# Fitting a helical minibinder to an HxlR family regulator

A lone phenylalanine stands out at this site on an HxlR family transcriptional regulator from Gammaproteobacteria, alongside charged side chains and a proline-rich loop. Every structure and outcome here comes from a prediction model, and real binding may differ.

Target: MANSKARRAENNLEKESSRAECGDMQSCPVTTAIDVIGGKWKVIILYQLRGKTLRFGELKRSIPRITQKMLTHQLRELEADKLITRHVYAEVPPKVEYTSTDLAERLNPALDLLCEWGSEYQKAHQD

Starting binder, the first running best: SERARKIDLLRRARAYLKRAEARLVVLRAEVAAVRKEAEEVEKKYGEDSEETKKIRAELAKVEDEAAGVEEMIEASKELMARLEKELAQ

Predicted complex (target, then binder):
């Protein structure tokens, strides 16, 4: 299919470095969203936490292909980006829970649309 | 008192952490043993055999238990650090 030829034409246009006003793509809010939720696992984790509070083990079991190391890493990044909170209860043994934030919950309509698009893409490429 | 409660929690968290770390050593050894057995079973019976599926399920179970203990260790260290900071004030 015609997958990469449009990218080559755009690369040639970015050589006008003496015209500083051409940097708008770096400030685009869509780019920010992709930087924050990009990758295979973050969207899936946010889906699992929708309207829920889960412990690490519950989250791991809901995403069986993720490794423990990767889940830990992804959760730390999501917490740093303020999309989840990690709460350690003051008790022994400690209880740790993960909850999506209001900021993350506002992503849910967009995630629903991405899921719908992905489903249509899968159908188009299986048939 | 609130300070006495925090001192008690800190002491209990330290004791729990010591036990959890000891438990993790045992679990990691068990994971290693079951992983080696799973490799041998897969070689002998094939990737799709019921024997291989069974041992892989056992491996997943032990790995999940170890992951749970690892999370509890990290949480215990975090709780202890928080209590130590509060008691130093």
């Amino acid at each position: 299919m015609a997958n990469s030829k449009a990218r080559r034409a755009e690369n040639n246009l970015e050589k006008e470095s003496s015209r500083a006003e051409c940097g708008d793509m770096q400030s685009c809010p869509v780019t920010t969203a992709i930087d924050v939720i990009g990758g295979k696992w973050k969207v899936i984790i946010l889906y699992q936490l929708r309207g829920k509070t889960l412990r690490f083990g519950e989250l791991k079991r809901s995403i069986p292909r993720i490794t423990q190391k990767m889940l830990t890493h992804q959760l730390r990044e999501l917490e740093a980006d303020k999309l989840i909170t990690r709460h350690v209860y003051a008790e022994v043994p400690p209880k740790v829970e993960y909850t999506s934030t209001d900021l993350a919950e506002r992503l849910n309509p967009a995630l629903d649309l991405l899921c719908e698009w992905g489903s249509e893409y899968q159908k188009a490429h299986q048939d | 008192s609130e300070r006495a409660r925090k001192i008690d929690l800190l002491r209990r968290a330290r004791a729990y952490l010591k036990r959890a770390e000891a438990r993790l050593v045992v679990l990691r050894a068990e994971v290693a043993a079951v992983r080696k057995e799973a490799e041998e079973v897969e070689k002998k019976y094939g990737e799709d055999s019921e024997e291989t599926k069974k041992i892989r399920a056992e491996l997943a179970k032990v790995e999940d238990e170890a992951a749970g203990v690892e999370e509890m260790i990290e949480a215990s260290k975090e709780l202890m650090a928080r209590l130590e900071k509060e008691l130093a004030q």

All replacements are in the binder, whose first two helices face the target.

## Mutant 1

Q: Leu9 rests on the target's Glu91 and Ala75 on its Pro94, while Glu74 and Ser76 make glancing contact. What follows from Leu9Phe, Glu74Lys, Ala75Pro and Ser76Leu?

A: The mutant ranks far worse, with no reliable pose. Proline may disrupt the second helix.

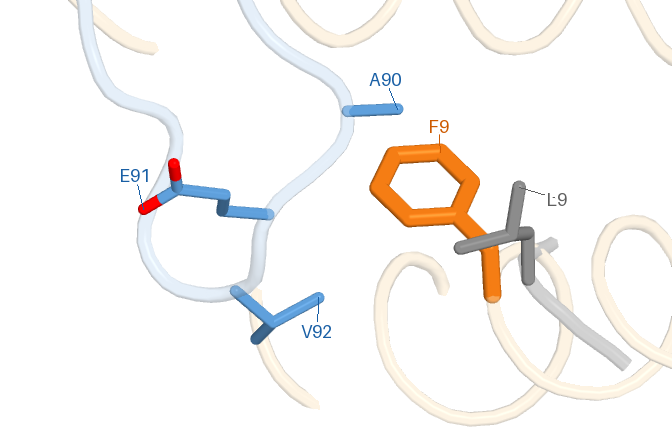
Leu9Phe beside target Ala90, Glu91 and Val92, with the old side chain gray, the new orange and target residues blue. The close-ups each come from a single predicted structure, whose polar contacts are dashed; only those that persist from model to model count as bonds in the text.

## Mutant 2

Q: Ala67 touches the target's Gln68, and Glu78 pairs with its Arg86. How do Leu9Thr, Ala67Arg, Glu74Ala and Glu78Asp fare?

A: The ranking barely moves, so none is kept. Arg67 meets target Lys69, and Asp78 preserves the salt bridge. Binder Glu71 trades target Phe56 for Arg76, so gains may offset losses.

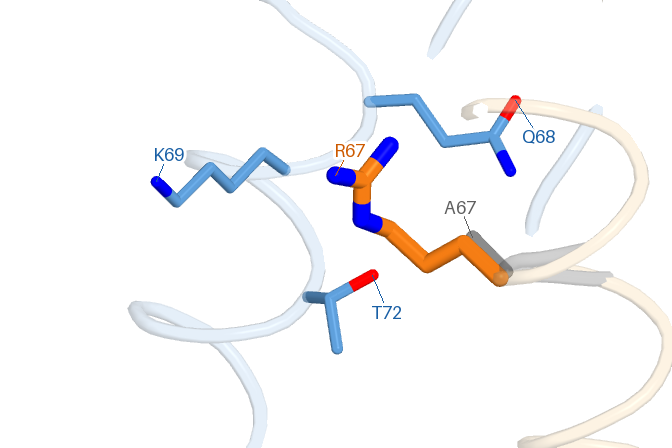
Ala67Arg near target Gln68, Lys69 and Thr72, with the old binder laid onto the new pose.

## Mutant 3

Q: Arg12, Glu71 and Leu79 lie against target Val92, Phe56 and Ala90 respectively, and Asp64 grazes Lys60 and Arg61. What about Arg12Trp, Asp64Trp, Glu71Phe and Leu79Trp?

A: Binding is predicted to weaken sharply, and the placement becomes uncertain. So much aromatic bulk may not fit.

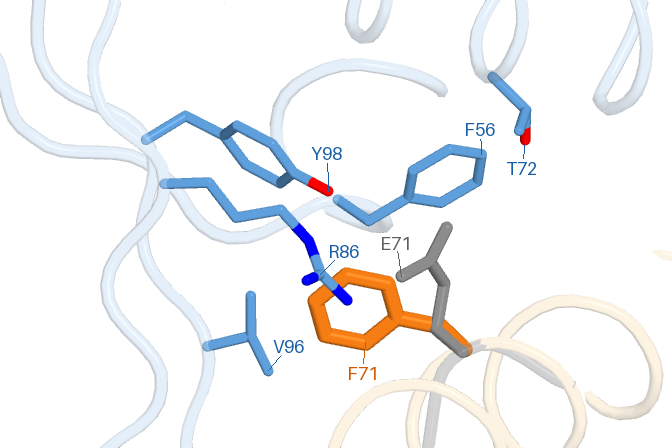
Glu71Phe laid onto the earlier pose, near target Phe56, Thr72 and Arg86.

## Mutant 4

Q: Tyr16 covers the target's Val92, Pro93 and Pro94. What happens with Tyr16Asp, Leu9Met, Arg12Phe and Ser76Glu?

A: This ranks far worse, without a dependable complex. Aspartate is probably a poor substitute for a ring on this nonpolar loop.

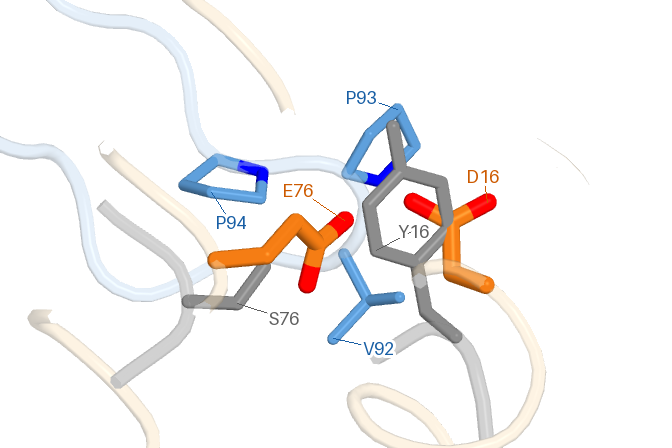
Tyr16Asp and Ser76Glu beside target Val92, Pro93 and Pro94.

## Mutant 5

Q: Leu9 contacts the target's Glu91, and Met72 its Pro93 and Pro94. How does Leu9Trp with Met72Ile compare?

A: A large drop in binding is predicted, and no convincing pose emerges. Either the large ring or the branched isoleucine could crowd the loop.

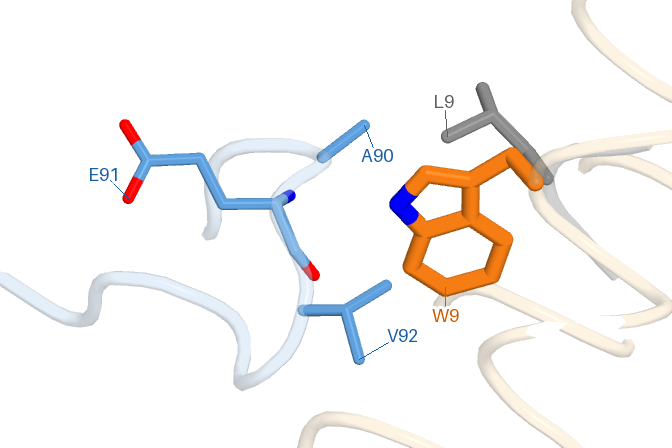
Leu9Trp near target Ala90, Glu91 and Val92.

## Mutant 6

Q: Glu70 hydrogen-bonds to the target's Gln68, and Arg82 to its Val88 backbone. What comes of Glu70Tyr, Glu78Lys, Leu79Pro and Arg82His?

A: They rank far worse, with no trustworthy pose. Lys78 would face the like charge of target Arg86, and proline may distort the helix.

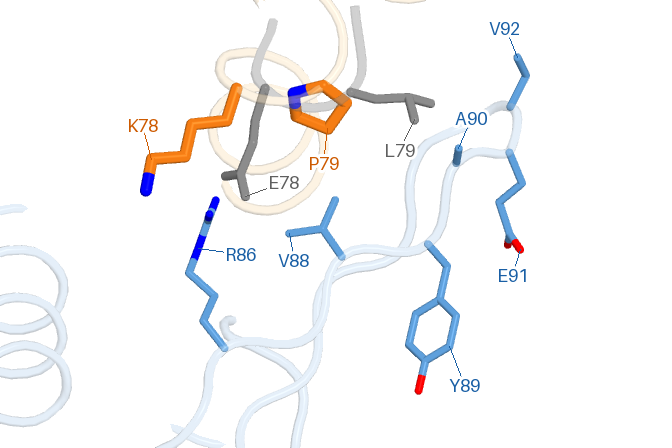
Leu79Pro and Glu78Lys near target Arg86, Val88 and Ala90.

## Mutant 7

Q: Glu71 sits against the target's Phe56, and Ala75 against its Pro94. What do Arg12Trp, Glu71Asp, Ala75Phe and Ser76Ile do?

A: Predicted binding falls steeply, and the model cannot place the binder reliably. Crowding along the target's loop is one possibility.

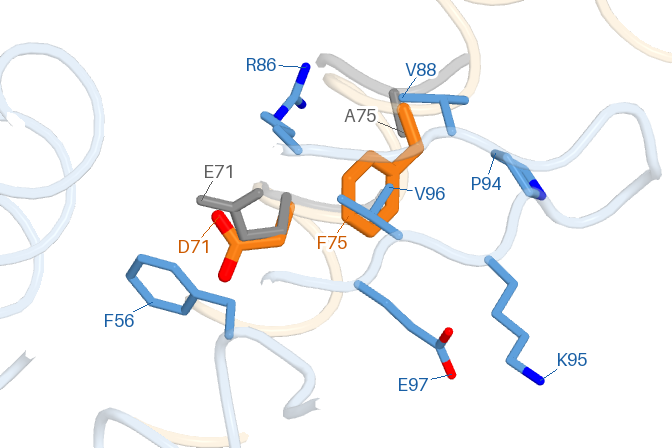
Glu71Asp and Ala75Phe laid onto the earlier pose, near target Phe56, Val88 and Pro94.

## Mutant 8

Q: Ala13 brushes the target's Val92, beside Tyr16 on the same loop. What is the effect of Ala13Lys and Tyr16Phe?

A: The pair ranks far worse and has no settled pose. A charge beside valine or the lost tyrosine hydroxyl could be responsible.

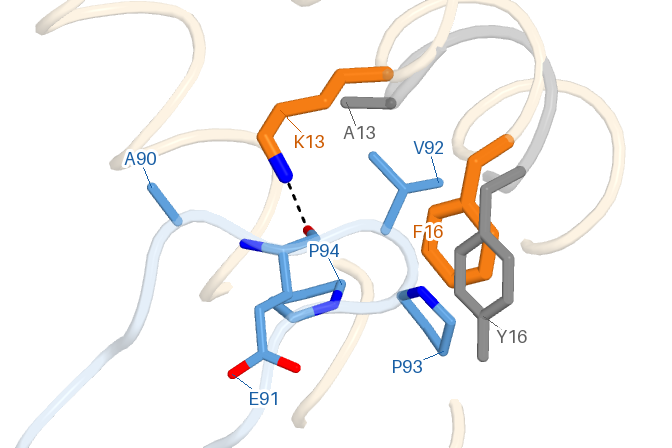
Tyr16Phe and Ala13Lys beside target Val92, Pro93 and Pro94.

## Mutant 9

Q: Met72 lies on the target's prolines, Glu78 on its Arg86 and Val88, and Leu79 on its Ala90. How about Met72Phe, Ser76Ile, Glu78Phe and Leu79Gly?

A: Much weaker binding is predicted, with the pose in doubt. The salt bridge becomes impossible, and glycine probably loosens the helix.

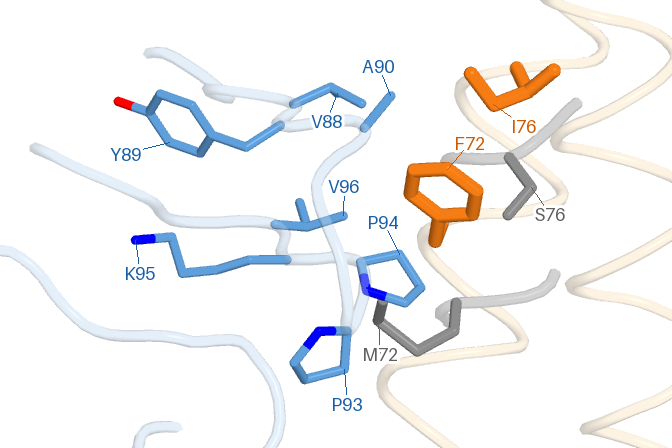
Met72Phe and Ser76Ile near target Pro93 and Pro94.

## Mutant 10

Q: Lys6 has no steady target contact, whereas Met72 meets Pro93 and Pro94. What do Lys6Ile and Met72Thr bring?

A: The ranking is about level, and neither is kept. Thr72 only skims target Pro94, but binder Ser76 settles against it, suggesting that methionine is dispensable.

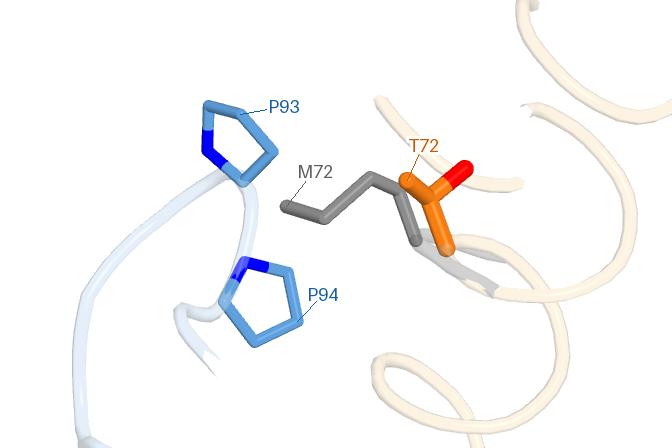
Met72Thr beside target Pro93 and Pro94.

## Mutant 11

Q: Ala75 touches the target's Pro94, and Leu79 its Ala90. Where do Ala75Ile and Leu79Ser lead?

A: The mutant ranks far worse. Ile75 reaches target Val88, Pro94 and Val96, but Ser79 leaves Ala90, and binder Leu9 and Ala67 lose their contacts. The larger residue may prop the surfaces apart.

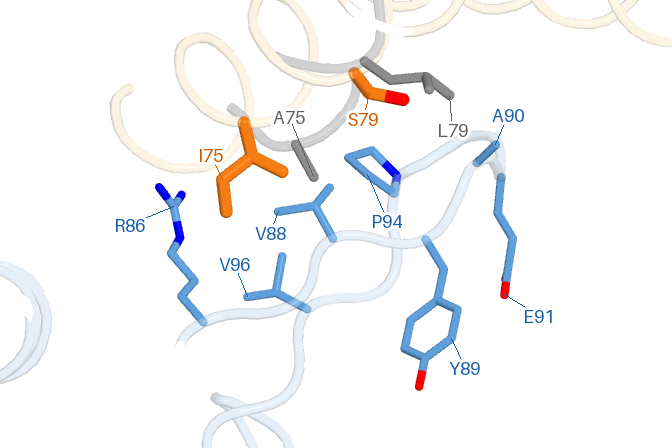
Ala75Ile and Leu79Ser among target Val88, Ala90, Pro94 and Val96.

## Mutant 12

Q: Ala13, Ala67, Glu71 and Met72 lie by the target's Val92, Gln68, Phe56 and prolines respectively. What follows from Ala13Val, Ala67Ile, Glu71Leu and Met72Gln?

A: Binding is predicted to strengthen, and this becomes the running best. Val13 presses on target Val92 as binder Arg12 recedes. Ile67 spans target Gln68 and Lys69, Leu71 meets Phe56, and Gln72 hydrogen-bonds to the Pro94 backbone. Better nonpolar packing is a likely reason, though no single replacement can take the credit.

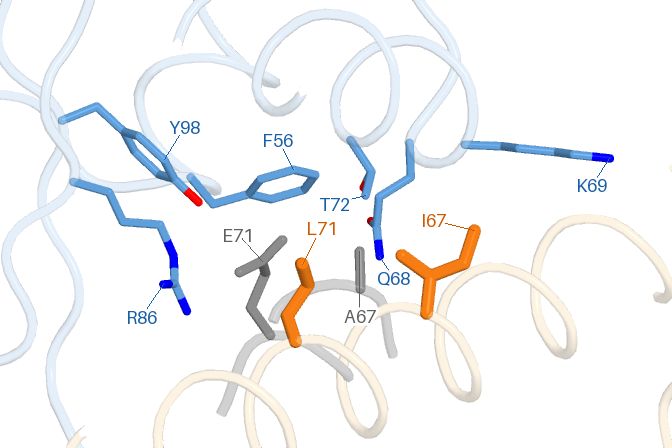
Glu71Leu and Ala67Ile against target Phe56, Gln68 and Lys69.

## Mutant 13

Q: Glu74 now pairs with the target's Arg76, and Ala75 touches its Val88 and Pro94. How do Glu74Asn, Ala75Val, Leu79Ser and Arg82Glu fare?

A: They rank far worse than the running best, with no credible pose. Losing a salt bridge, the leucine and arginine's hydrogen bond together is probably too much.

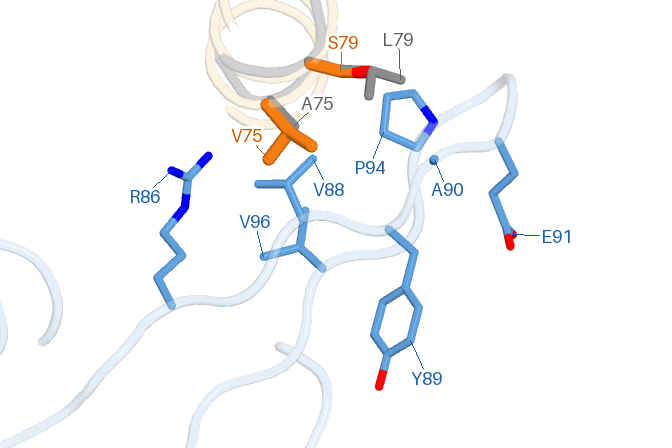
Ala75Val and Leu79Ser laid onto the earlier pose, near target Val88, Ala90 and Pro94.

## Mutant 14

Q: Leu71 rests on the target's Phe56, and Ala75 on its Val88 and Pro94. What about Leu71Ile and Ala75Phe?

A: These are predicted to weaken binding. Ile71 keeps target Phe56, while Phe75 exchanges Val88 for Val96, and binder Gln72 loses its hydrogen bond. Position 75 again seems short of room.

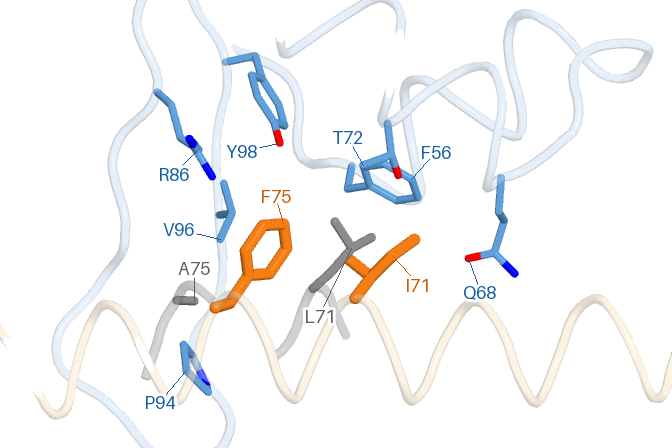
Ala75Phe and Leu71Ile near target Phe56, Pro94 and Val96.

## Mutant 15

Q: Ala20 makes no steady target contact, and Ile67 lies across Gln68 and Lys69. What do Ala20Glu and Ile67Leu do?

A: The mutant ranks better and becomes the running best. Leu67 keeps the same partners, and Glu20 stays clear. Binder Tyr16 gains packing on target Pro94, while Gln72's hydrogen bond goes. The contacts do not clearly explain the gain, although leucine generally suits helices better than isoleucine.

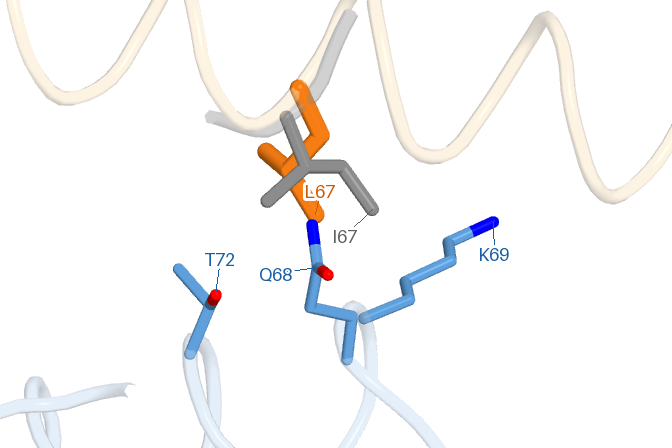
Ile67Leu beside target Gln68, Lys69 and Thr72.

## Mutant 16

Q: Leu9 touches the target's Ala90 and Glu91, Arg12 and Gln72 graze its loop, and Glu78 pairs with its Arg86. What comes of Leu9Met, Arg12Lys, Gln72Arg and Glu78Met?

A: Weaker binding is predicted. Met9 and Lys12 keep similar contacts, Arg72 finds no steady partner, and binder Val13 leaves target Val92. Met78 touches target Arg86 without balancing its charge, a likely cost.

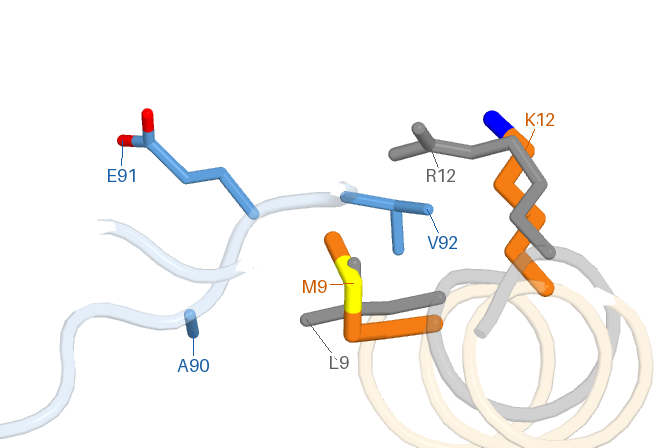
Leu9Met and Arg12Lys near target Ala90, Glu91 and Val92.

## Mutant 17

Q: Arg12 skims the target's Val92, and Arg82 hydrogen-bonds to its Val88 backbone. How do Arg12Phe and Arg82Met compare?

A: The pair ranks worse. Phe12 lies on target Val92 and Met82 on Ala90, but this packing may not repay the lost hydrogen bond.

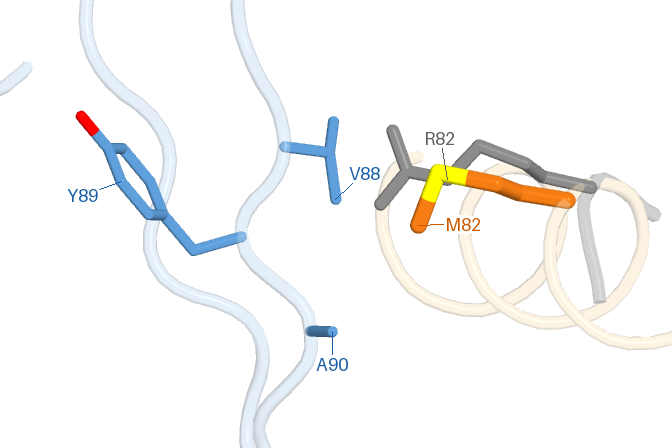
Arg82Met beside target Val88, Tyr89 and Ala90.

## What this target wants

Mutant 15 is the overall best, carrying Ala13Val, Ala20Glu, Ala67Leu, Glu71Leu and Met72Gln. It ranks far better than the start, with a confidently predicted interface.

Final binder: SERARKIDLLRRVRAYLKREEARLVVLRAEVAAVRKEAEEVEKKYGEDSEETKKIRAELAKVEDEALGVELQIEASKELMARLEKELAQ

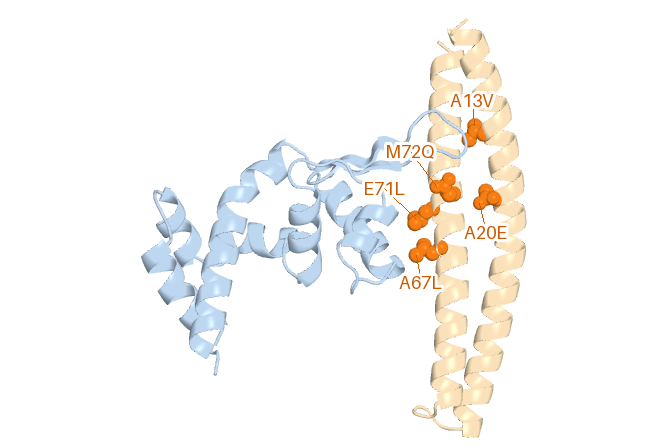
The final complex, with the target pale blue, the binder pale orange and side chains that differ from the start as orange spheres.

The predictions favor medium-sized nonpolar side chains on the binder: Leu67 across target Gln68 and Lys69, Leu71 on Phe56, and Leu9, Val13 and Leu79 along the loop from Ala90 to Val92. Binder Tyr16 covers target Val92 and the prolines, and small Ala75 fits against Val88 and Pro94.

Polar contacts complete the modelled interface. Binder Glu74 and Glu78 pair with target Arg76 and Arg86, Arg82 hydrogen-bonds to the Val88 backbone, and Asp64 makes a backbone hydrogen bond with Gln68.

The predictions discourage enlarging binder position 75, shrinking 79, removing the acid at 78, replacing Tyr16 or Arg82, and adding prolines or new aromatic rings to the binding face. Because replacements always come in groups, each of these preferences remains an inference.